Designing a minibinder against a carboxypeptidase-like regulatory domain-containing protein

The target, a carboxypeptidase-like regulatory domain-containing protein from Hymenobacteraceae, or possibly one domain of it: MVVRLLFVFLVTLLTTSTYGQTKVLTGRTIDEHFQPLSNAAIHTIDSTFTTRADEDGYFRIEVPVNTSKLVAWYVGLETDTFNIESKCYINMLLLDDIKIEFQTVEEAKKFDKKRKKHKKPLYKEAIKKGILKEEKFCS

The starting binder, 73 residues long: NLREILRIMEKIAYALREYLLERGVLNPEKEDNYEYYLSKMDELSEEDREAIKIYFALRKKYRKLKIIERALQ

Predicted structure:
Amino acid sequence: MVVRLLFVFLVTLLTTSTYGQTKVLTGRTIDEHFQPLSNAAIHTIDSTFTTRADEDGYFRIEVPVNTSKLVAWYVGLETDTFNIESKCYINMLLLDDIKIEFQTVEEAKKFDKKRKKHKKPLYKEAIKKGILKEEKFCS
Amino acid sequence: NLREILRIMEKIAYALREYLLERGVLNPEKEDNYEYYLSKMDELSEEDREAIKIYFALRKKYRKLKIIERALQ
């Protein structure tokens, strides 16, 4: 009876040795109209670690320490990838998926290039309005 | 009301996306690229073809309704 309890205890100890290899990332997801993306999907590239943003667009995800990118998805918006770098708080601004409205790939590419130049001013404006906060580096 | 309709559409879109990703039908690098799936329709089962079509139709309708919702605010 005691030997079986020691065996279970030893097996339990062996299974706990890997938990020190993750990091927690937080942030907020919004669209280009500064609206929060309620229930947006945030995940690793291979989707093995995933979470959903809350009603106000805030998210918390625990991922392996070697994770370098997160994907954010929201219905009707362009899916985008965000570099983690040394950040622990990440701003995620998603643009409308306008490719649905264009008839040719060439036309869509030209408009998309122009539109992506506007992301940086949008991030600055959102921070100035208090909708987003400055990203935080914690490594 | 329109907000409620949009919330229902969000839930359906999430479920359908997760289903299509799990089945390997939706390519995570091409999630937004309908043209990619049009070129591969003959390689998909009838069920998977319909599911992909519904997924993109839902995304398109959702975006149109979202524009209307913003205009009403």

The site combines a strand surface bearing target His43, Arg52 and Trp73 with loops carrying Tyr74, Val75 and the acidic Glu78, Asp96 and Asp97. The binder's first helix lies across the strands, the loop after it reaches target Thr79, and its third helix offers tyrosines to the aromatic residues and arginines to the aspartates. All structures and changes in binding here come from computation, not experiment. Each variant is built on the best design so far, which we call the template.

With R17Y in place, the binder is predicted to outbind the starting design by a wide margin. On the first helix, Arg17 hydrogen-bonds to target His43 and rests against Trp73. Tyrosine does both and also packs against His43, suggesting that a flat ring with a polar tip suits this aromatic patch. The binder shifts, and its Glu10 trades a hydrogen bond to target Tyr74 for a salt bridge with Arg52. This becomes the template.

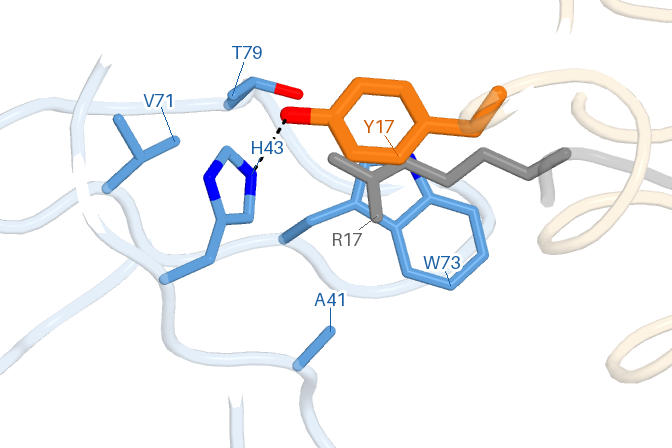
R17Y near target His43 and Trp73, with the old side chain in gray, the new one in orange and target residues in blue. Only one of the repeated predictions is pictured each time, with dashes for its possible hydrogen bonds; some don't hold up in repeat predictions, and the text doesn't count them.

In the K60P and R63D variant, the computed interaction is greatly weakened, and no reliable bound arrangement emerges. In the template's third helix, Lys60 only grazes target Glu101, while Arg63 hydrogen-bonds to the backbone of target Asp97. Proline could disrupt the helix and aspartate could be repelled by this acidic surface, so either may be responsible.

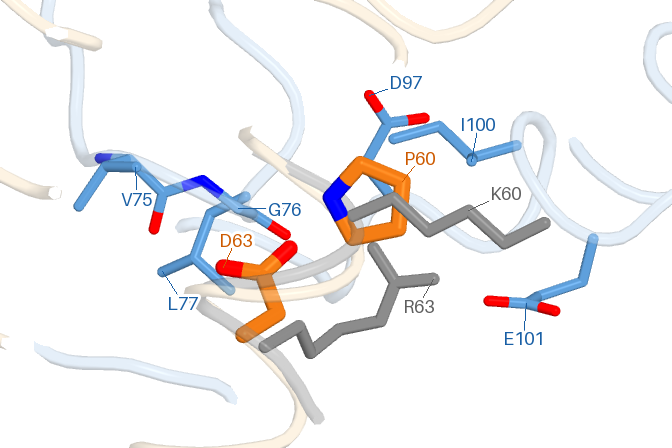
K60P and R63D overlaid on the template's pose, near target Asp97, Ile100 and Glu101.

As far as predicted binding goes, Y17V is highly detrimental. The binder can no longer be placed with confidence. Valine is short and cannot hydrogen-bond through its side chain, so it probably fails to span target His43 and Trp73 as tyrosine does.

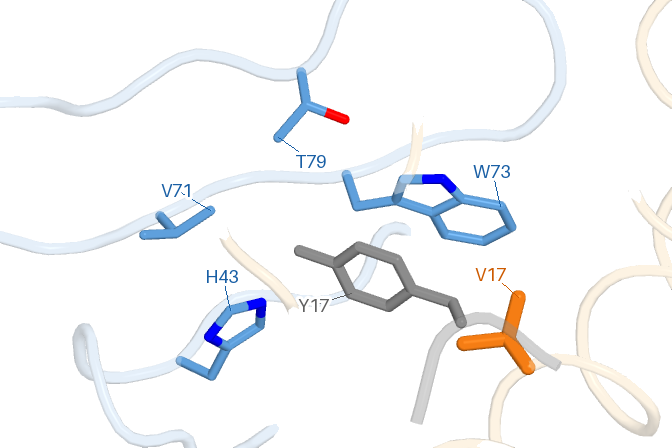
Y17V beside target His43, Val71 and Trp73.

Carrying N33P, the binder is expected to roughly match the template. Asn33, in the binder's loop, just brushes target Lys99, and proline makes no lasting contact. The binder repositions, bringing its Tyr34 against target Lys99 but losing the hydrogen bond from its Asp32 to target Thr79. Such exchanges may cancel out, and the mutation is not kept.

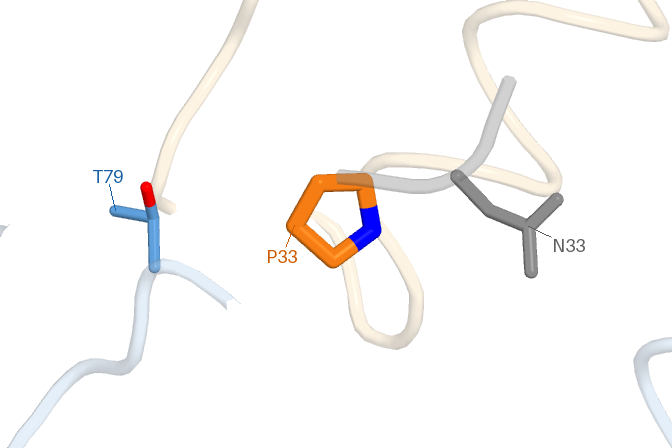
N33P and target Thr79, with the template overlaid on the new pose.

In the variant combining Y17F and E35D, the modelled interaction is much weaker, with no dependable placement on the target. Phenylalanine lacks the hydroxyl available for bonding to target His43, while Glu35, on the binder's second helix, only skims target Phe102 in the template. That makes the hydroxyl a reasonable suspect, but the two mutations are not tested separately.

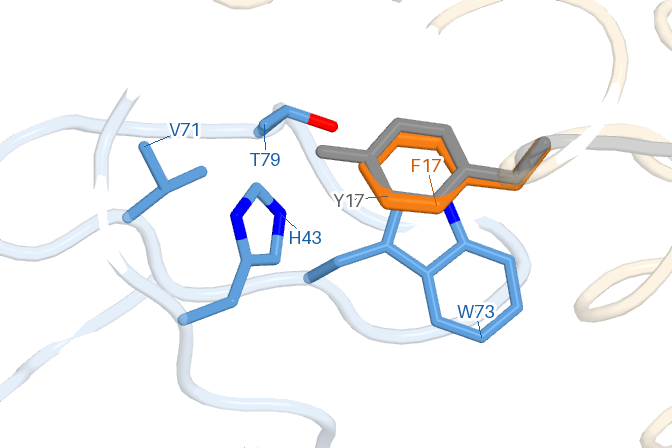
Y17F overlaid on the template's pose, beside target His43 and Trp73.

For computed binding, L21Y is essentially neutral. Leu21, on the first helix, hardly reaches target His43 and Ser47, whereas tyrosine lies against His43 and Ile45 and hydrogen-bonds to the Ile45 backbone. Binder Asp32 loses a hydrogen bond to target Thr79, perhaps offsetting the gain. The template keeps leucine.

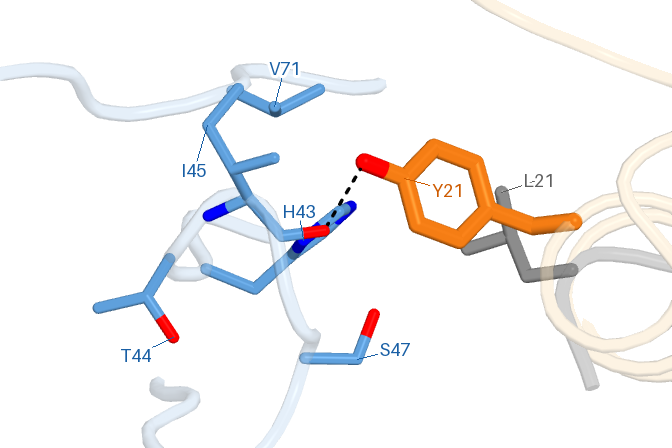
L21Y among target His43, Ile45 and Ser47.

With E35W and Y55W, the binder is predicted to fall far short of the template. Trp35 spreads over target residues Phe102 to Val105 and Ala108, much more than glutamate reaches. On the third helix, Trp55 leans on target Trp73 without tyrosine's hydrogen bond. Binder Glu10 also loses its salt bridge, and binder Arg59 its bond to the target's Leu77 backbone. The added bulk may cost more in polar contacts than it returns in packing.

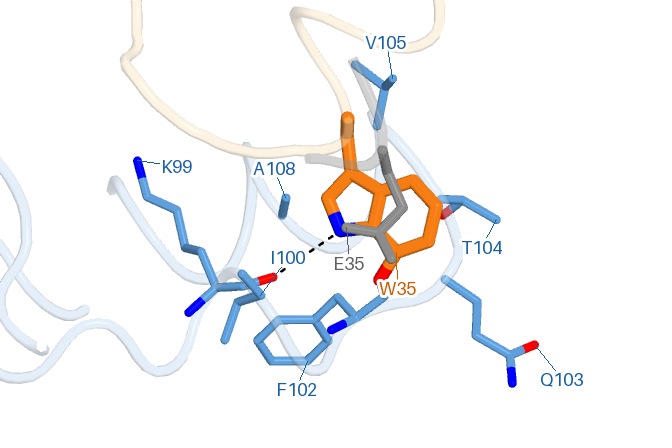
E35W alongside target Phe102 to Val105 and Ala108.

In the A13G and E31D variant, the predicted interaction is strengthened. Ala13, on the first helix, sits against target Trp73 and Val75, while glycine scarcely meets Trp73. In the loop, Asp31 retains the salt bridge to target Lys99 without glutamate's close approach to target Glu78 and Asp112. Binder Glu10 and Tyr62 gain packing against target Tyr74, as does binder Tyr55 against target Trp73. Closer seating, reduced repulsion or both could explain the result, and both mutations enter the template.

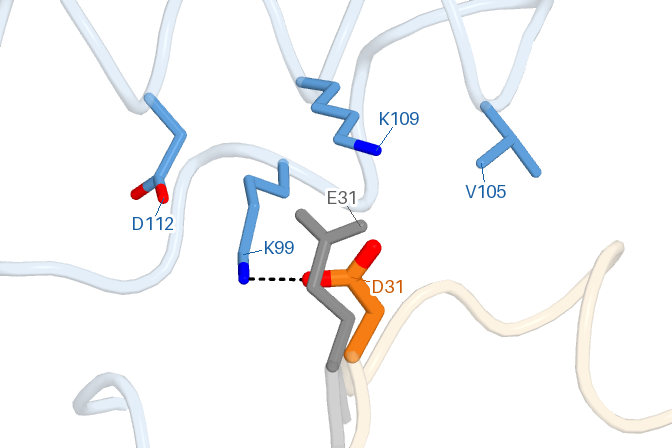
E31D near target Lys99 and Asp112.

On this new template, N33P is detrimental to predicted binding. Proline gives up asparagine's glancing contacts with target Lys99 and Val105, and binder Asp31 loses its salt bridge. Some of the new aromatic packing goes too. A mutation that was neutral earlier now carries a cost, perhaps because it restricts a loop whose contacts have changed.

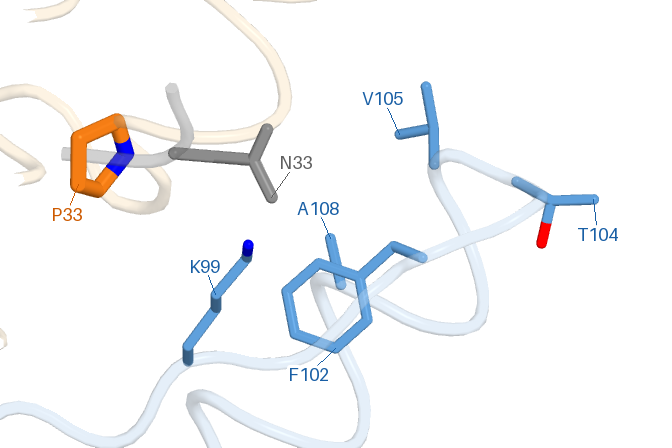
N33P near target Lys99, Phe102 and Val105.

With E29N and R70E in place, the binder is expected to underperform the template badly. Loop residue 29 stays against target Ile45, but its salt bridge to target Lys69 becomes a hydrogen bond. Near the end of the third helix, Glu70 loses arginine's packing and hydrogen bond with target His33. Both losses plausibly matter.

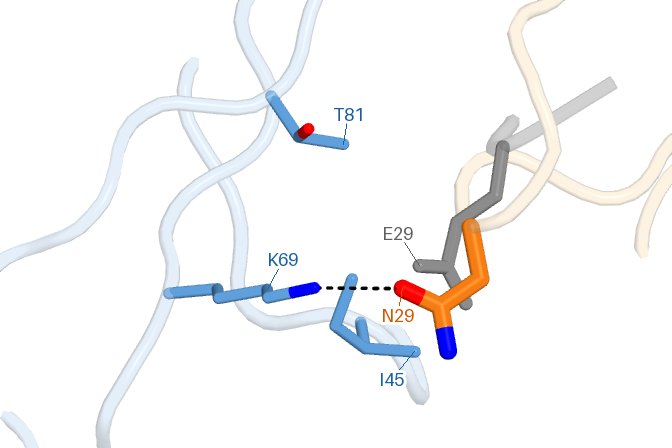
E29N beside target Ile45, Lys69 and Thr81.

In the Y14H and L21I variant, the computed interaction is weakened. His14, on the first helix, keeps tyrosine's contacts with target Ala41, Arg52 and Trp73 and adds a hydrogen bond to the Asn39 backbone, while binder Ile21 remains peripheral. These local contacts do not explain the decline. Losses elsewhere might, including the hydrogen bond from binder Tyr62 to target Tyr74.

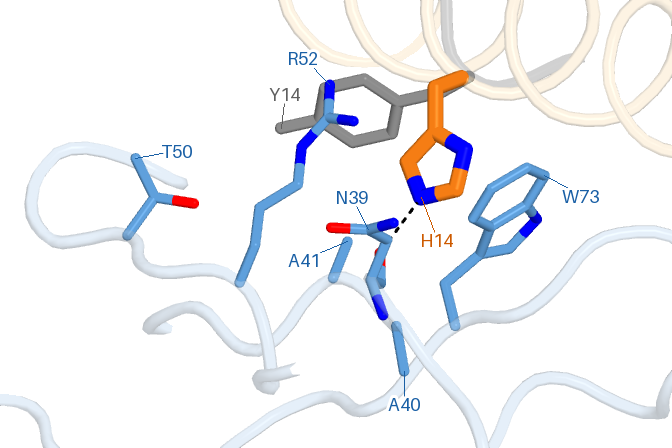
Y14H among target Asn39, Ala41, Arg52 and Trp73.

As for modelled binding, pairing E10I with N33T is very damaging. Binder Glu10 forms a salt bridge with target Arg52 and lies against Tyr74 and Val75, and isoleucine maintains none of this. Thr33 likewise loses asparagine's faint contacts. The binder shifts and lets go of target Lys69 and His33. Position 10 has more contacts to lose, but the loop mutation may contribute.

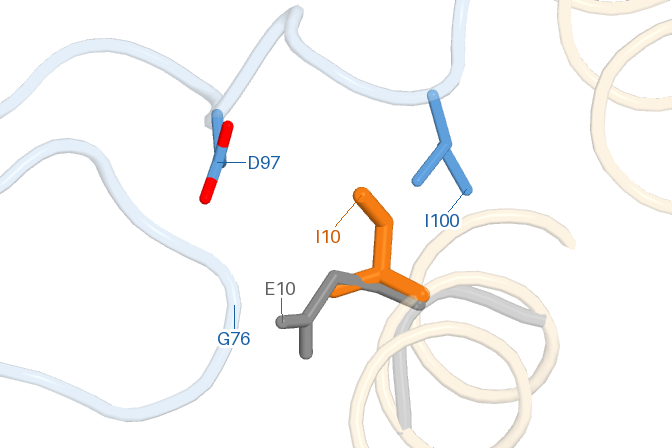
E10I with target Gly76, Asp97 and Ile100, the template overlaid on the new pose.

With D32L and N33P together, the binder is predicted to outbind the template. Asp32 hydrogen-bonds to target Thr79 but sits near the like charge of target Asp97. Neither new residue holds a steady contact. Instead, binder Asp31 leaves target Lys99 to meet Glu78 and the Thr79 backbone, and binder Glu29 reaches target Thr81. Since N33P alone hurts this same template, Leu32 makes the difference, probably by rearranging the loop. Both mutations are carried forward.

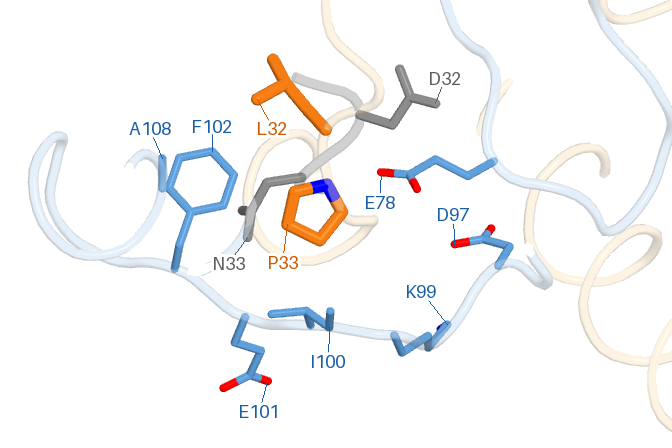
D32L and N33P near target Glu78, Asp97 and Lys99.

In the L32N variant, the modelled interaction is sharply weakened. Where leucine has no consistent partner, asparagine brushes target Ala108, Lys109 and Asp112, and the loop loses its packing against target Thr81 and Glu78. Asparagine is also uncharged, so removing aspartate's charge cannot be the whole story. Leucine may favor a particular loop shape.

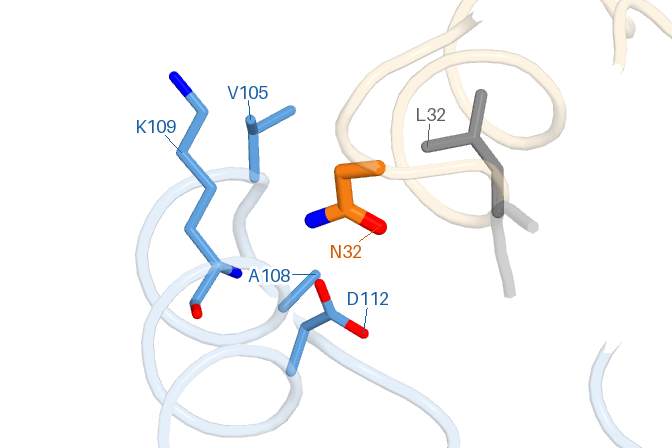
L32N near target Ala108, Lys109 and Asp112, the template overlaid on the new pose.

In terms of predicted binding, R63H is about neutral. Arginine lies against target Gly76 and Asp97 and bonds to the latter's backbone, whereas histidine rests on Asp96. A new salt bridge from binder Arg70 to target Asp96 may compensate. The template retains Arg63.

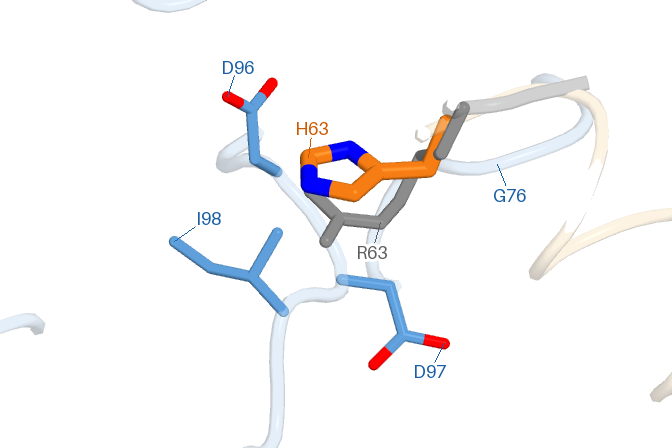
R63H beside target Gly76, Asp96 and Asp97.

With P33W, the binder is computed to bind less well than the template. Unlike proline, tryptophan engages the target, at Lys99, Ala108, Lys109 and Asp112. However, binder Glu29 and Asp31 lose their contacts with target Thr81, Glu78 and Thr79, as though the large ring draws the loop away from a more useful position.

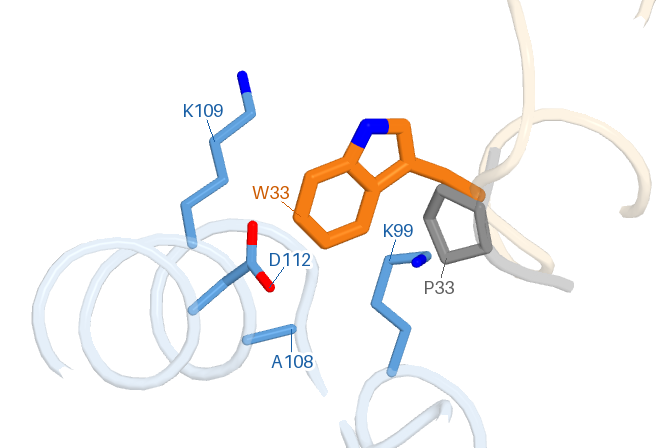
P33W among target Lys99, Ala108, Lys109 and Asp112.

In the Y62I and R70T variant, the predicted interaction is far weaker. On the third helix, Ile62 still touches target Val75 but loses tyrosine's hydrogen bond and packing with Tyr74. Thr70 does not maintain arginine's contact with target His33. Both side chains seem too short, though their effects cannot be separated.

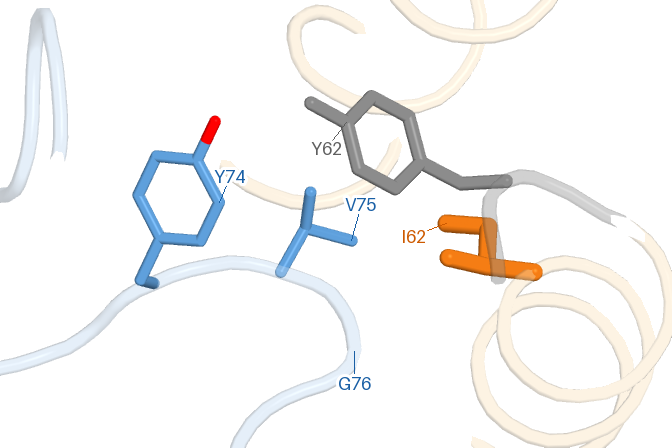
Y62I beside target Tyr74, Val75 and Gly76.

The best design overall carries A13G, R17Y, E31D, D32L and N33P. Its interface is modelled with confidence, and it is predicted to bind far better than the starting design.

Its sequence: NLREILRIMEKIGYALYEYLLERGVLNPEKDLPYEYYLSKMDELSEEDREAIKIYFALRKKYRKLKIIERALQ

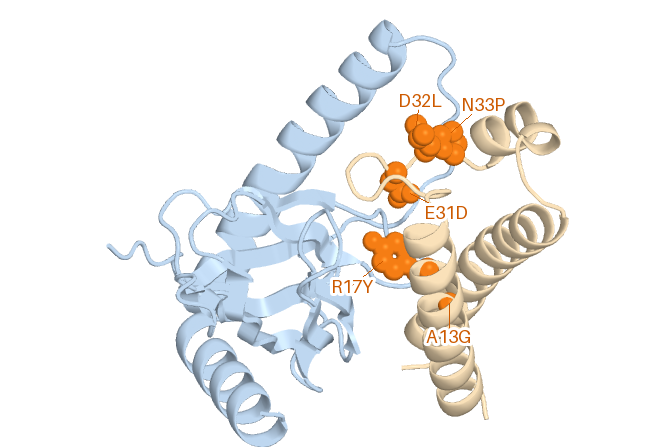
The final complex, with the target in pale blue, the binder in pale orange and side chains that differ from the start as orange spheres.

The predictions favor a binder that surrounds target His43, Trp73 and Tyr74 with tyrosines. The clearest case is binder position 17, where the preferred side chain offers both a ring and a hydrogen bond. Support for binder Tyr14, Tyr55 and Tyr62 comes from their contacts and from paired mutations. Around them, the favored design places glutamates at 10 and 29 opposite target Arg52 and Lys69, and arginines at 59 and 70 opposite target Asp97 and His33. Binder position 63 accepts arginine or histidine.

Binder Gly13 and Asp31 are favored as a pair, and Leu32 is favored beside Pro33 even though neither steadily touches the target. The predictions argue against valine at 17, asparagine at 32, and a third-helix proline combined with an acid facing the target's aspartates. They also give no reason to add large aromatics at 21, 33 or 35, since the variants that gain contacts there surrender others and bring no computed benefit.